# Substitutions in a nanobody directed at an Mth938-like domain

A site built from loops poses a mixed chemical problem, because a binder must cover nonpolar side chains without stranding the polar groups between them. The site studied here, on an Mth938-like domain-containing protein from Pseudomonadota, interspersed valines and prolines with exposed backbone and acidic residues.

Target sequence: MKYNLEQAPTIHTVHSFGWDSVRIGASLQLRSFIVTPDALYADWSAQVGVPLTSEDLAPLQKLGADIILIGTGPEQCLPDMAPFRAFVDRGQSIEFMSSTAACRTYNILAIEQRKVAAGIILPLGMKP

Starting nanobody: EVQLVESGGGLVQAGGSLRLSCVASGISIDTYAMAWYRQPPGNERDWVATIYGDIPNYADSVKGRFTVSRDNAKNTLYLQMNSLEPEDTATYYCWDWKRKIWGQGTLVTVSS

Computed backbone of the complex, before any changes:
Amino acid sequence: MKYNLEQAPTIHTVHSFGWDSVRIGASLQLRSFIVTPDALYADWSAQVGVPLTSEDLAPLQKLGADIILIGTGPEQCLPDMAPFRAFVDRGQSIEFMSSTAACRTYNILAIEQRKVAAGIILPLGMKP
Amino acid sequence: EVQLVESGGGLVQAGGSLRLSCVASGISIDTYAMAWYRQPPGNERDWVATIYGDIPNYADSVKGRFTVSRDNAKNTLYLQMNSLEPEDTATYYCWDWKRKIWGQGTLVTVSS
Repeated sequence: MKYNLEQAPTIHTVHSFGWDSVRIGASLQLRSFIVTPDALYADWSAQVGVPLTSEDLAPLQKLGADIILIGTGPEQCLPDMAPFRAFVDRGQSIEFMSSTAACRTYNILAIEQRKVAAGIILPLGMKP
Repeated sequence: EVQLVESGGGLVQAGGSLRLSCVASGISIDTYAMAWYRQPPGNERDWVATIYGDIPNYADSVKGRFTVSRDNAKNTLYLQMNSLEPEDTATYYCWDWKRKIWGQGTLVTVSS
């Protein structure tokens, strides 16, 4: 793996996380959010244990990423696929995993300069 | 053996109330997301309500009428259903998000 050693701020990545929060650069997210390398969208409507709707997904669809990651909270939850038909019809990859796994996978893809978007549902776990 | 068992369903007049129970055995429900789903006759399962920690969430169709709660000491999830309508007729299932298991279901029939 080759690293870019330049010191310019360039992309949004997950710098740290706790059981109920995610730090992206200087910004601390305490609610579900959407992130791309170019932008951070706070206050995403998705919540743990609530099925994702077309309205929840519309912001992700409009971003035009090749790879969509959905972190479903503390555990992976495989949803009803009906709301995701628009992604499939456009040839977009959409993957579901725990929010912790989504944060880690997002960082790898973002650093590799892939067109990725991640919707991350909080919290990531239960208070210790 | 790990099981979720629903009870409390039955026939009720429109405007009436029922309380459903989902008793867990072989597992604890005390800190993780638990949900109620319902399957109307001839239709797919629809999400009704979820409780995560102490925070409930509801489908729009039941907000203000249904209340989800749990009693960790009794290892039981509850759904209080008020102001029932014929459209609430369905088999109701509980769902454990961590273990990905369903209960066997309890039938609720709301007559006019």

All structures and changes in binding were computed from predicted interfaces, and none was measured. Residues are numbered sequentially along each chain, without an antibody numbering scheme. Each mutant was compared with its parent, the best design so far, and replaced it only if predicted to be better.

## 1. G53V

Binder Gly53, in CDR2, had no stable target contact. The G53V mutant was predicted to perform worse than the parent. It could not be placed reliably on the target, and the contacts offered no explanation.

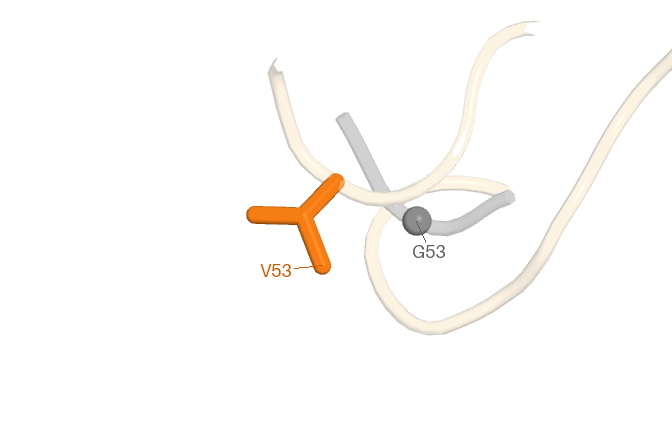
G53V, with the old residue gray and the new orange; target residues, blue elsewhere, are too distant to appear. Here and below, any dashes link polar atoms that lie close in one sampled model; the text counts only contacts that most of the models share.

## 2. Y52H

Binder Tyr52, in CDR2, lay against target Val48, Pro74, Pro123 and Met126 and hydrogen-bonded to the Gly125 backbone. Y52H amounted to a predicted loss for binding. No dependable binding geometry emerged, perhaps because the smaller, more polar ring covered this nonpolar patch poorly.

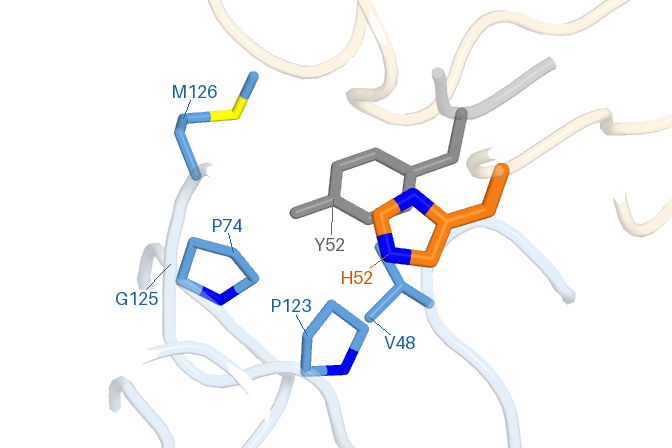
Y52H among target Val48, Pro74, Pro123, Gly125 and Met126.

## 3. I55L

Binder Ile55, in CDR2, made no persistent target contact. Predicted affinity after I55L stood below the parent's. The mutant's placement was uncertain, which the contacts did not explain.

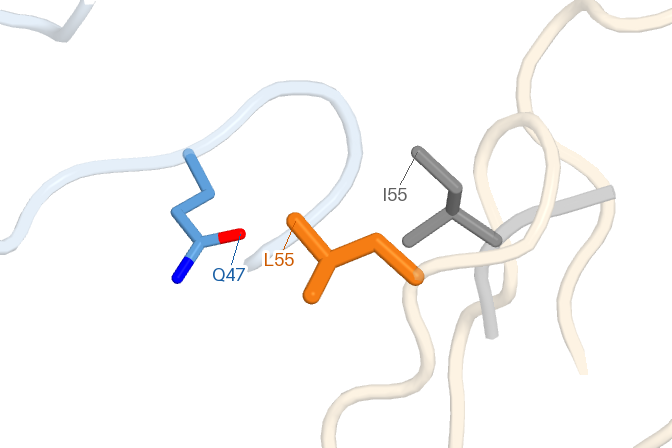
I55L near target Gln47.

## 4. K100L

Binder Lys100, in CDR3, hydrogen-bonded to the backbone of target Gln76. Following K100L, the nanobody was expected to bind less tightly. The modelled complex was unreliable, possibly because a leucine side chain cannot donate a hydrogen bond.

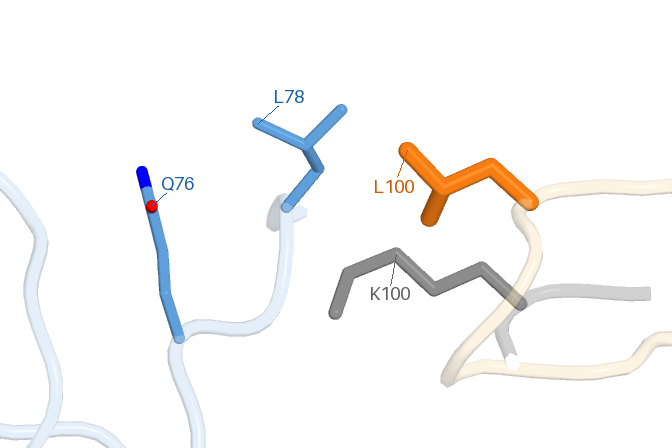
K100L beside target Gln76 and Leu78.

## 5. N57E

Binder Asn57, in CDR2, rested on target Val50. With N57E in place, computed binding was weaker than the parent's. No clear orientation was found, and a carboxylate beside valine may have been costly to desolvate.

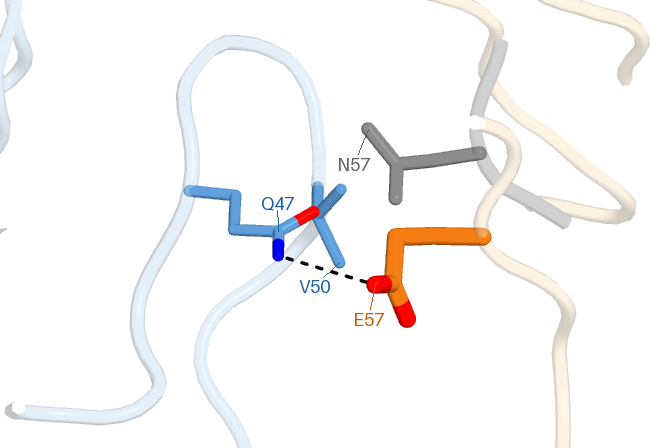
N57E beside target Gln47 and Val50.

## 6. Y52D and N57Y

Binder Tyr52 covered the patch around target Pro74, while binder Asn57 touched target Val50. The predicted consequence of Y52D with N57Y was a loss for complex formation. The mutant lacked a trustworthy placement. Putting a charge on the nonpolar patch was a plausible cause, although neither substitution was isolated.

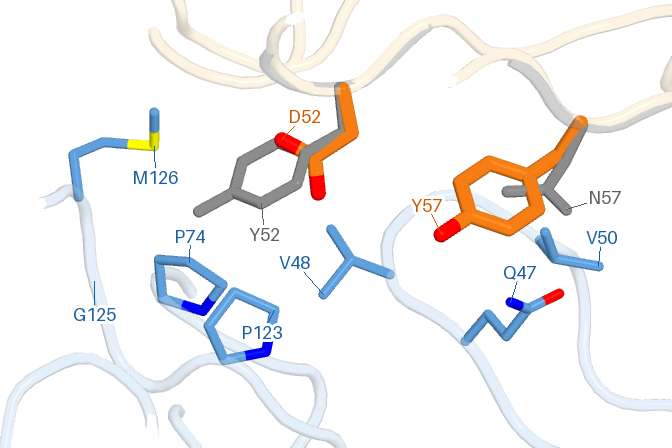
Y52D and N57Y laid onto the parent's pose, near target Val48, Val50, Pro74 and Met126.

## 7. Y32N and A33H

In CDR1, binder Tyr32 touched and hydrogen-bonded to target Glu75, and binder Ala33 grazed target Val48. The Y32N/A33H mutant was predicted to perform worse than the parent. Its interface was unresolved, and either the lost tyrosine contacts or crowding by histidine could have contributed.

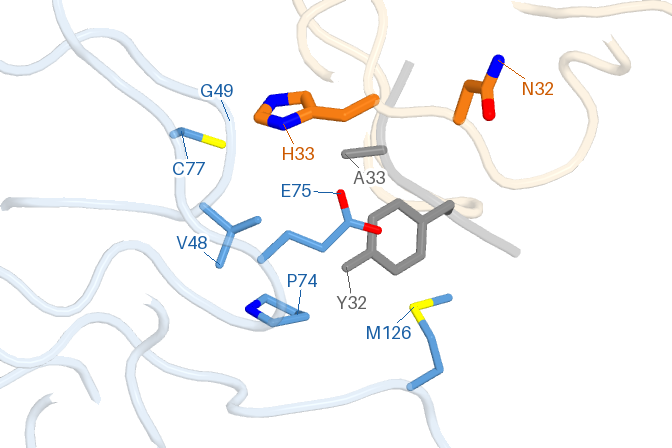
Y32N and A33H near target Val48, Glu75 and Cys77.

## 8. Y32K and P56L

Binder Tyr32 engaged target Glu75, whereas binder Pro56, in CDR2, had no lasting contact. Together, Y32K and P56L represented a predicted gain for binding, and this mutant became the parent.

Neither new residue held a steady contact, but the nanobody shifted on the target. Binder Ile55 took over target Pro123 from binder Tyr52, binder Asn57 hydrogen-bonded to the target Val48 backbone, and binder Lys100 settled against target Leu78. The benefit thus seemed indirect and could not be assigned to either substitution.

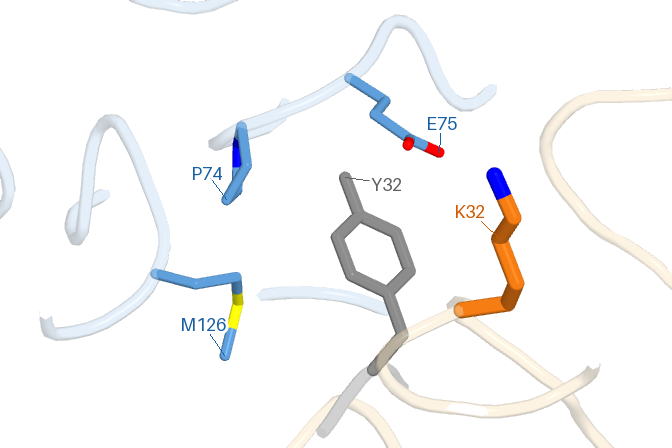
Y32K near target Pro74, Glu75 and Met126.

## 9. G53P and N57H

Binder Gly53 now brushed target Met126, and binder Asn57 met target Val50 and the Val48 backbone. Predicted affinity after G53P and N57H stood far below the parent's. No credible complex emerged. Proline may have distorted CDR2, or histidine may have broken the asparagine's hydrogen bond.

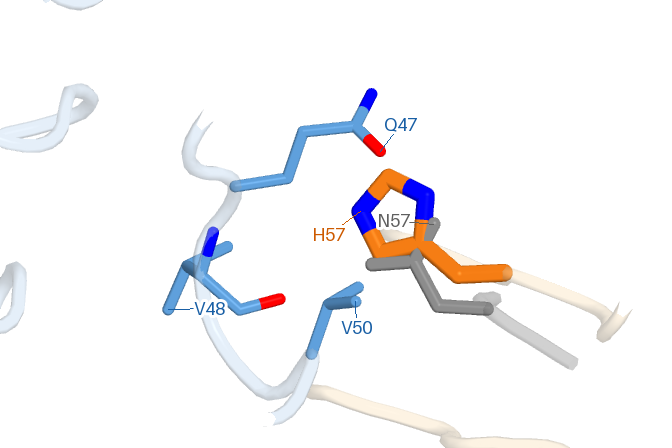
N57H beside target Gln47, Val48 and Val50.

## 10. T50S and W97R

Binder Thr50, in CDR2, touched target Gly49 and hydrogen-bonded to its backbone, while binder Trp97, in CDR3, covered target Gly49 and Cys77. Following T50S and W97R, the nanobody was expected to bind far less tightly. Its position became uncertain. Since serine retains a hydroxyl, loss of the broad indole seemed the likelier cause, though this was not tested separately.

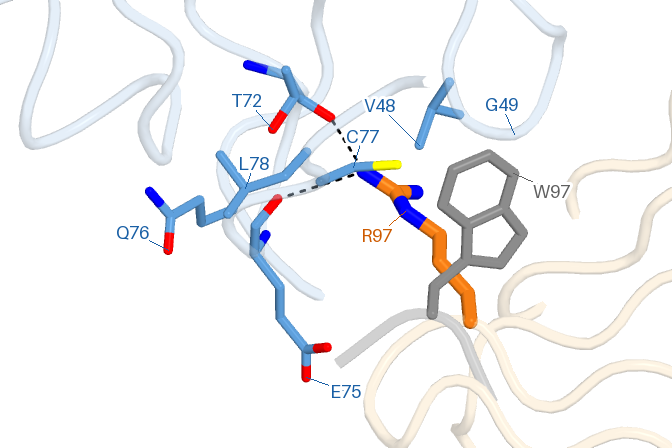
W97R near target Gly49, Glu75 and Cys77.

## 11. T50R and Y52W

Binder Thr50 adjoined target Gly49, and binder Tyr52 contacted target Val48, Pro74 and Met126. With T50R and Y52W in place, modelled binding was much weaker. No reliable arrangement was found, suggesting that one or both larger side chains crowded the interface.

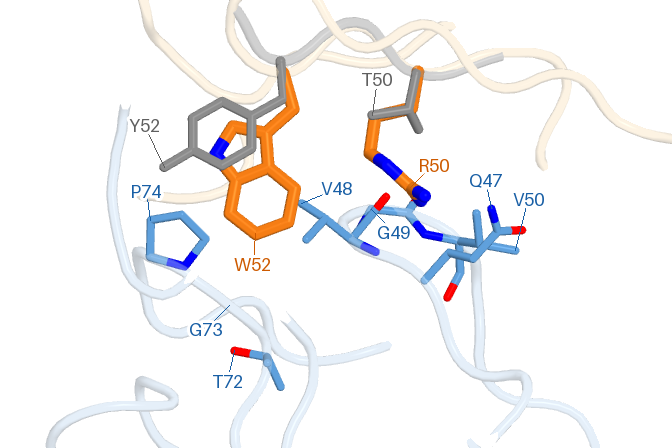
T50R and Y52W laid onto the parent's pose, near target Val48, Gly49 and Pro74.

## 12. T50D and I55M

Binder Thr50 bonded to the target Gly49 backbone, and binder Ile55 leaned on target Pro123. The computed consequence of T50D with I55M was a large loss for complex formation. The contacts could not be established. Aspartate may have been unfavorable beside backbone carbonyls, or flexible methionine may have fitted the proline poorly.

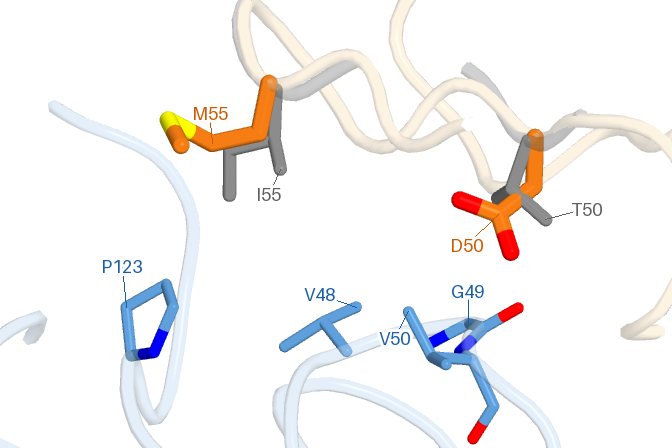
T50D and I55M laid onto the parent's pose, near target Gly49 and Pro123.

## 13. A33V

Binder Ala33 had no stable target contact in this parent. The A33V mutant was predicted to perform far better and became the new parent.

Binder Val33 nestled against target Val48, and its backbone hydrogen-bonded to target Glu75. Binder Tyr52 also gained contacts with target Pro123 and Gly125 and a hydrogen bond to the Met126 backbone. The compact, branched side chain probably filled a nonpolar gap, seating the neighboring loops more closely.

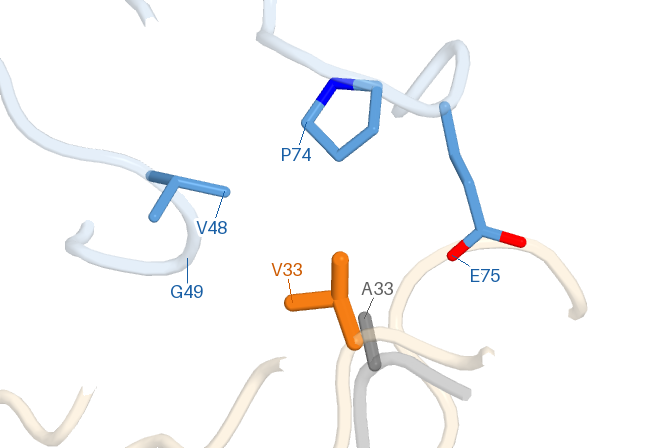
A33V among target Val48, Gly49, Pro74 and Glu75.

## 14. Y52W and D54E

Binder Tyr52 covered target Pro74, Pro123, Gly125 and Met126, bonding to the last one's backbone; binder Asp54, in CDR2, had no regular partner. Y52W with D54E amounted to a large predicted loss.

Binder Trp52 still covered the patch and reached target Val48, while binder Glu54 stayed free. However, the hydrogen bonds from binder positions 52 and 33 disappeared. The bulkier ring, lacking a hydroxyl, may have been responsible.

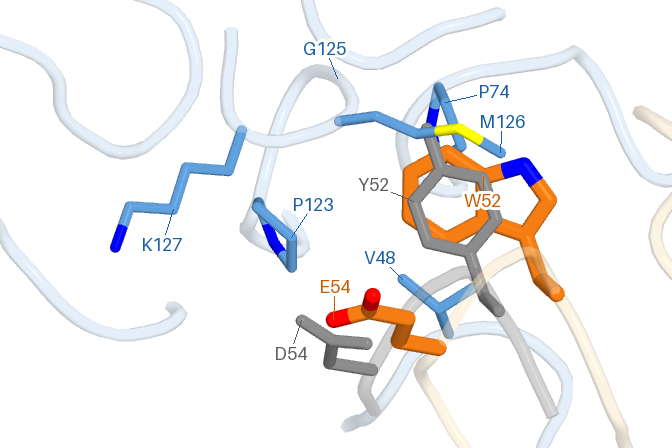
Y52W and D54E near target Val48, Pro74, Pro123 and Met126.

## 15. T50A and D54E

Binder Thr50 hydrogen-bonded to the target Gly49 backbone, and binder Asp54 was unengaged. Predicted affinity after T50A and D54E stood level with that of the parent, which was retained.

Binder Ala50 touched target Gly49 without the hydrogen bond, and binder Glu54 found no partner. Barring compensation, that bond appeared dispensable, and the tolerance of D54E pointed to Y52W as the cause of the preceding loss.

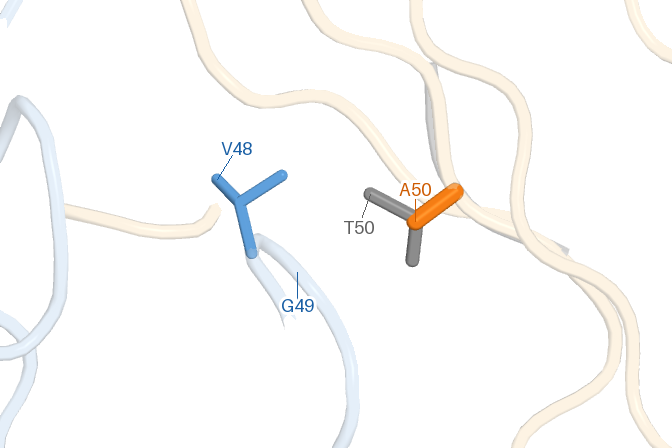
T50A beside target Val48 and Gly49.

## 16. V33D and G53T

Binder Val33 engaged target Val48 and Glu75, while binder Gly53 skimmed target Met126. Following V33D and G53T, the nanobody was expected to bind much less tightly. It had no well-defined placement. A carboxylate between a valine and a glutamate was probably unfavorable, although threonine may have contributed.

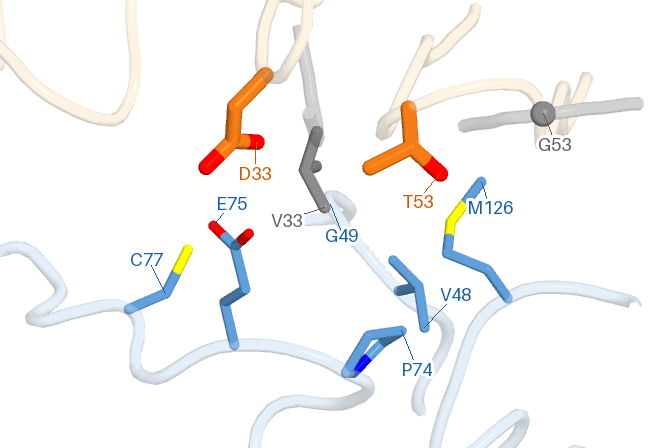
V33D and G53T near target Val48, Glu75 and Met126.

## 17. G53V

Binder Gly53 made only glancing contact with target Met126. With G53V in place, predicted binding was about the same, and the parent was kept. Binder Val53 remained marginal, and binder Tyr52 lost its packing against target Met126. The contrast with mutant 1 suggested that tolerance of valine depended on the surrounding sequence or pose.

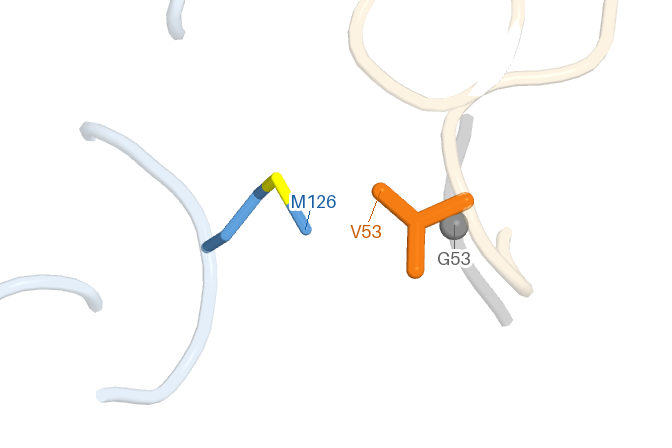
G53V beside target Met126.

## 18. Y52R

Binder Tyr52 spanned target Pro74, Pro123, Gly125 and Met126. The predicted consequence of Y52R was a large loss for complex formation. No convincing complex resulted, presumably because a flexible, charged chain could not replace a flat ring against prolines.

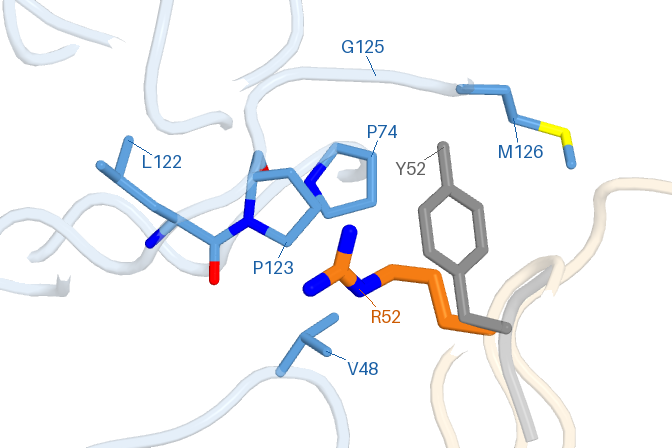
Y52R laid onto the parent's pose, near target Pro74, Pro123, Gly125 and Met126.

## 19. G53V and K100R

Binder Gly53 grazed target Met126, while binder Lys100 lay along target Leu78 and hydrogen-bonded to its backbone. The G53V/K100R mutant was predicted to outperform the parent, and both substitutions were kept.

Binder Arg100 preserved the lysine's contacts and added a salt bridge to target Asp80, while binder Val53 stayed peripheral. Binder Val33 gained target Cys77, although packing was lost between binder Tyr52 and target Pro123 and Met126, and between binder Trp97 and target Val50. Because G53V alone had been neutral in this parent, the gain probably came from arginine, whose guanidinium group can engage several acceptors at once.

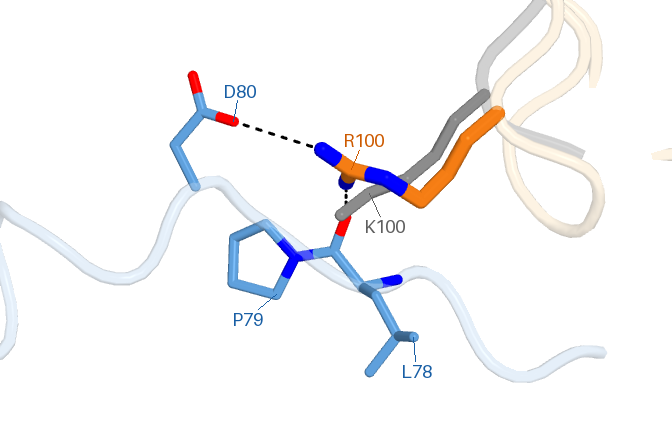
K100R beside target Leu78, Pro79 and Asp80.

## What the target asks of a binder

Mutant 19 was the best design overall. It carried Y32K, A33V, G53V, P56L and K100R, had a confidently modelled interface, and was predicted to bind far better than the starting nanobody.

Final sequence: EVQLVESGGGLVQAGGSLRLSCVASGISIDTKVMAWYRQPPGNERDWVATIYVDILNYADSVKGRFTVSRDNAKNTLYLQMNSLEPEDTATYYCWDWKRRIWGQGTLVTVSS

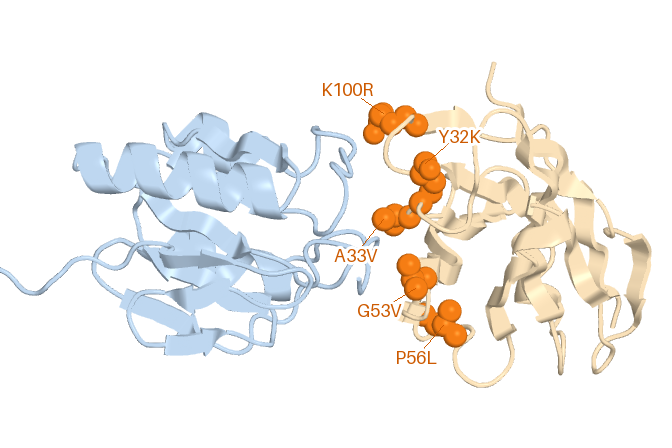
The final complex, with the target pale blue, the binder pale orange and side chains differing from the start as orange spheres.

The predictions favored nonpolar packing combined with hydrogen bonds to the target's loop backbone. Binder Trp47, Thr50, Asn57 and Trp97 held the target segment from Gln47 to Pro51, and binder Ile55 covered target Pro123. The clearest preferences were for compact, nonpolar valine at binder position 33 against target Val48; tyrosine at binder position 52, offering both a ring and a hydroxyl; and arginine at binder position 100, reaching target Leu78 and Asp80.

On the binder, position 50 accepted alanine, position 54 glutamate, and position 53 valine in the later background. The predictions argued against replacing Tyr52, even with another aromatic residue, and against leucine at 100 or glutamate at 57. Less certainly, because the evidence came from paired substitutions, they disfavored charged or bulky residues at 33 and 50 and the removal of Trp97.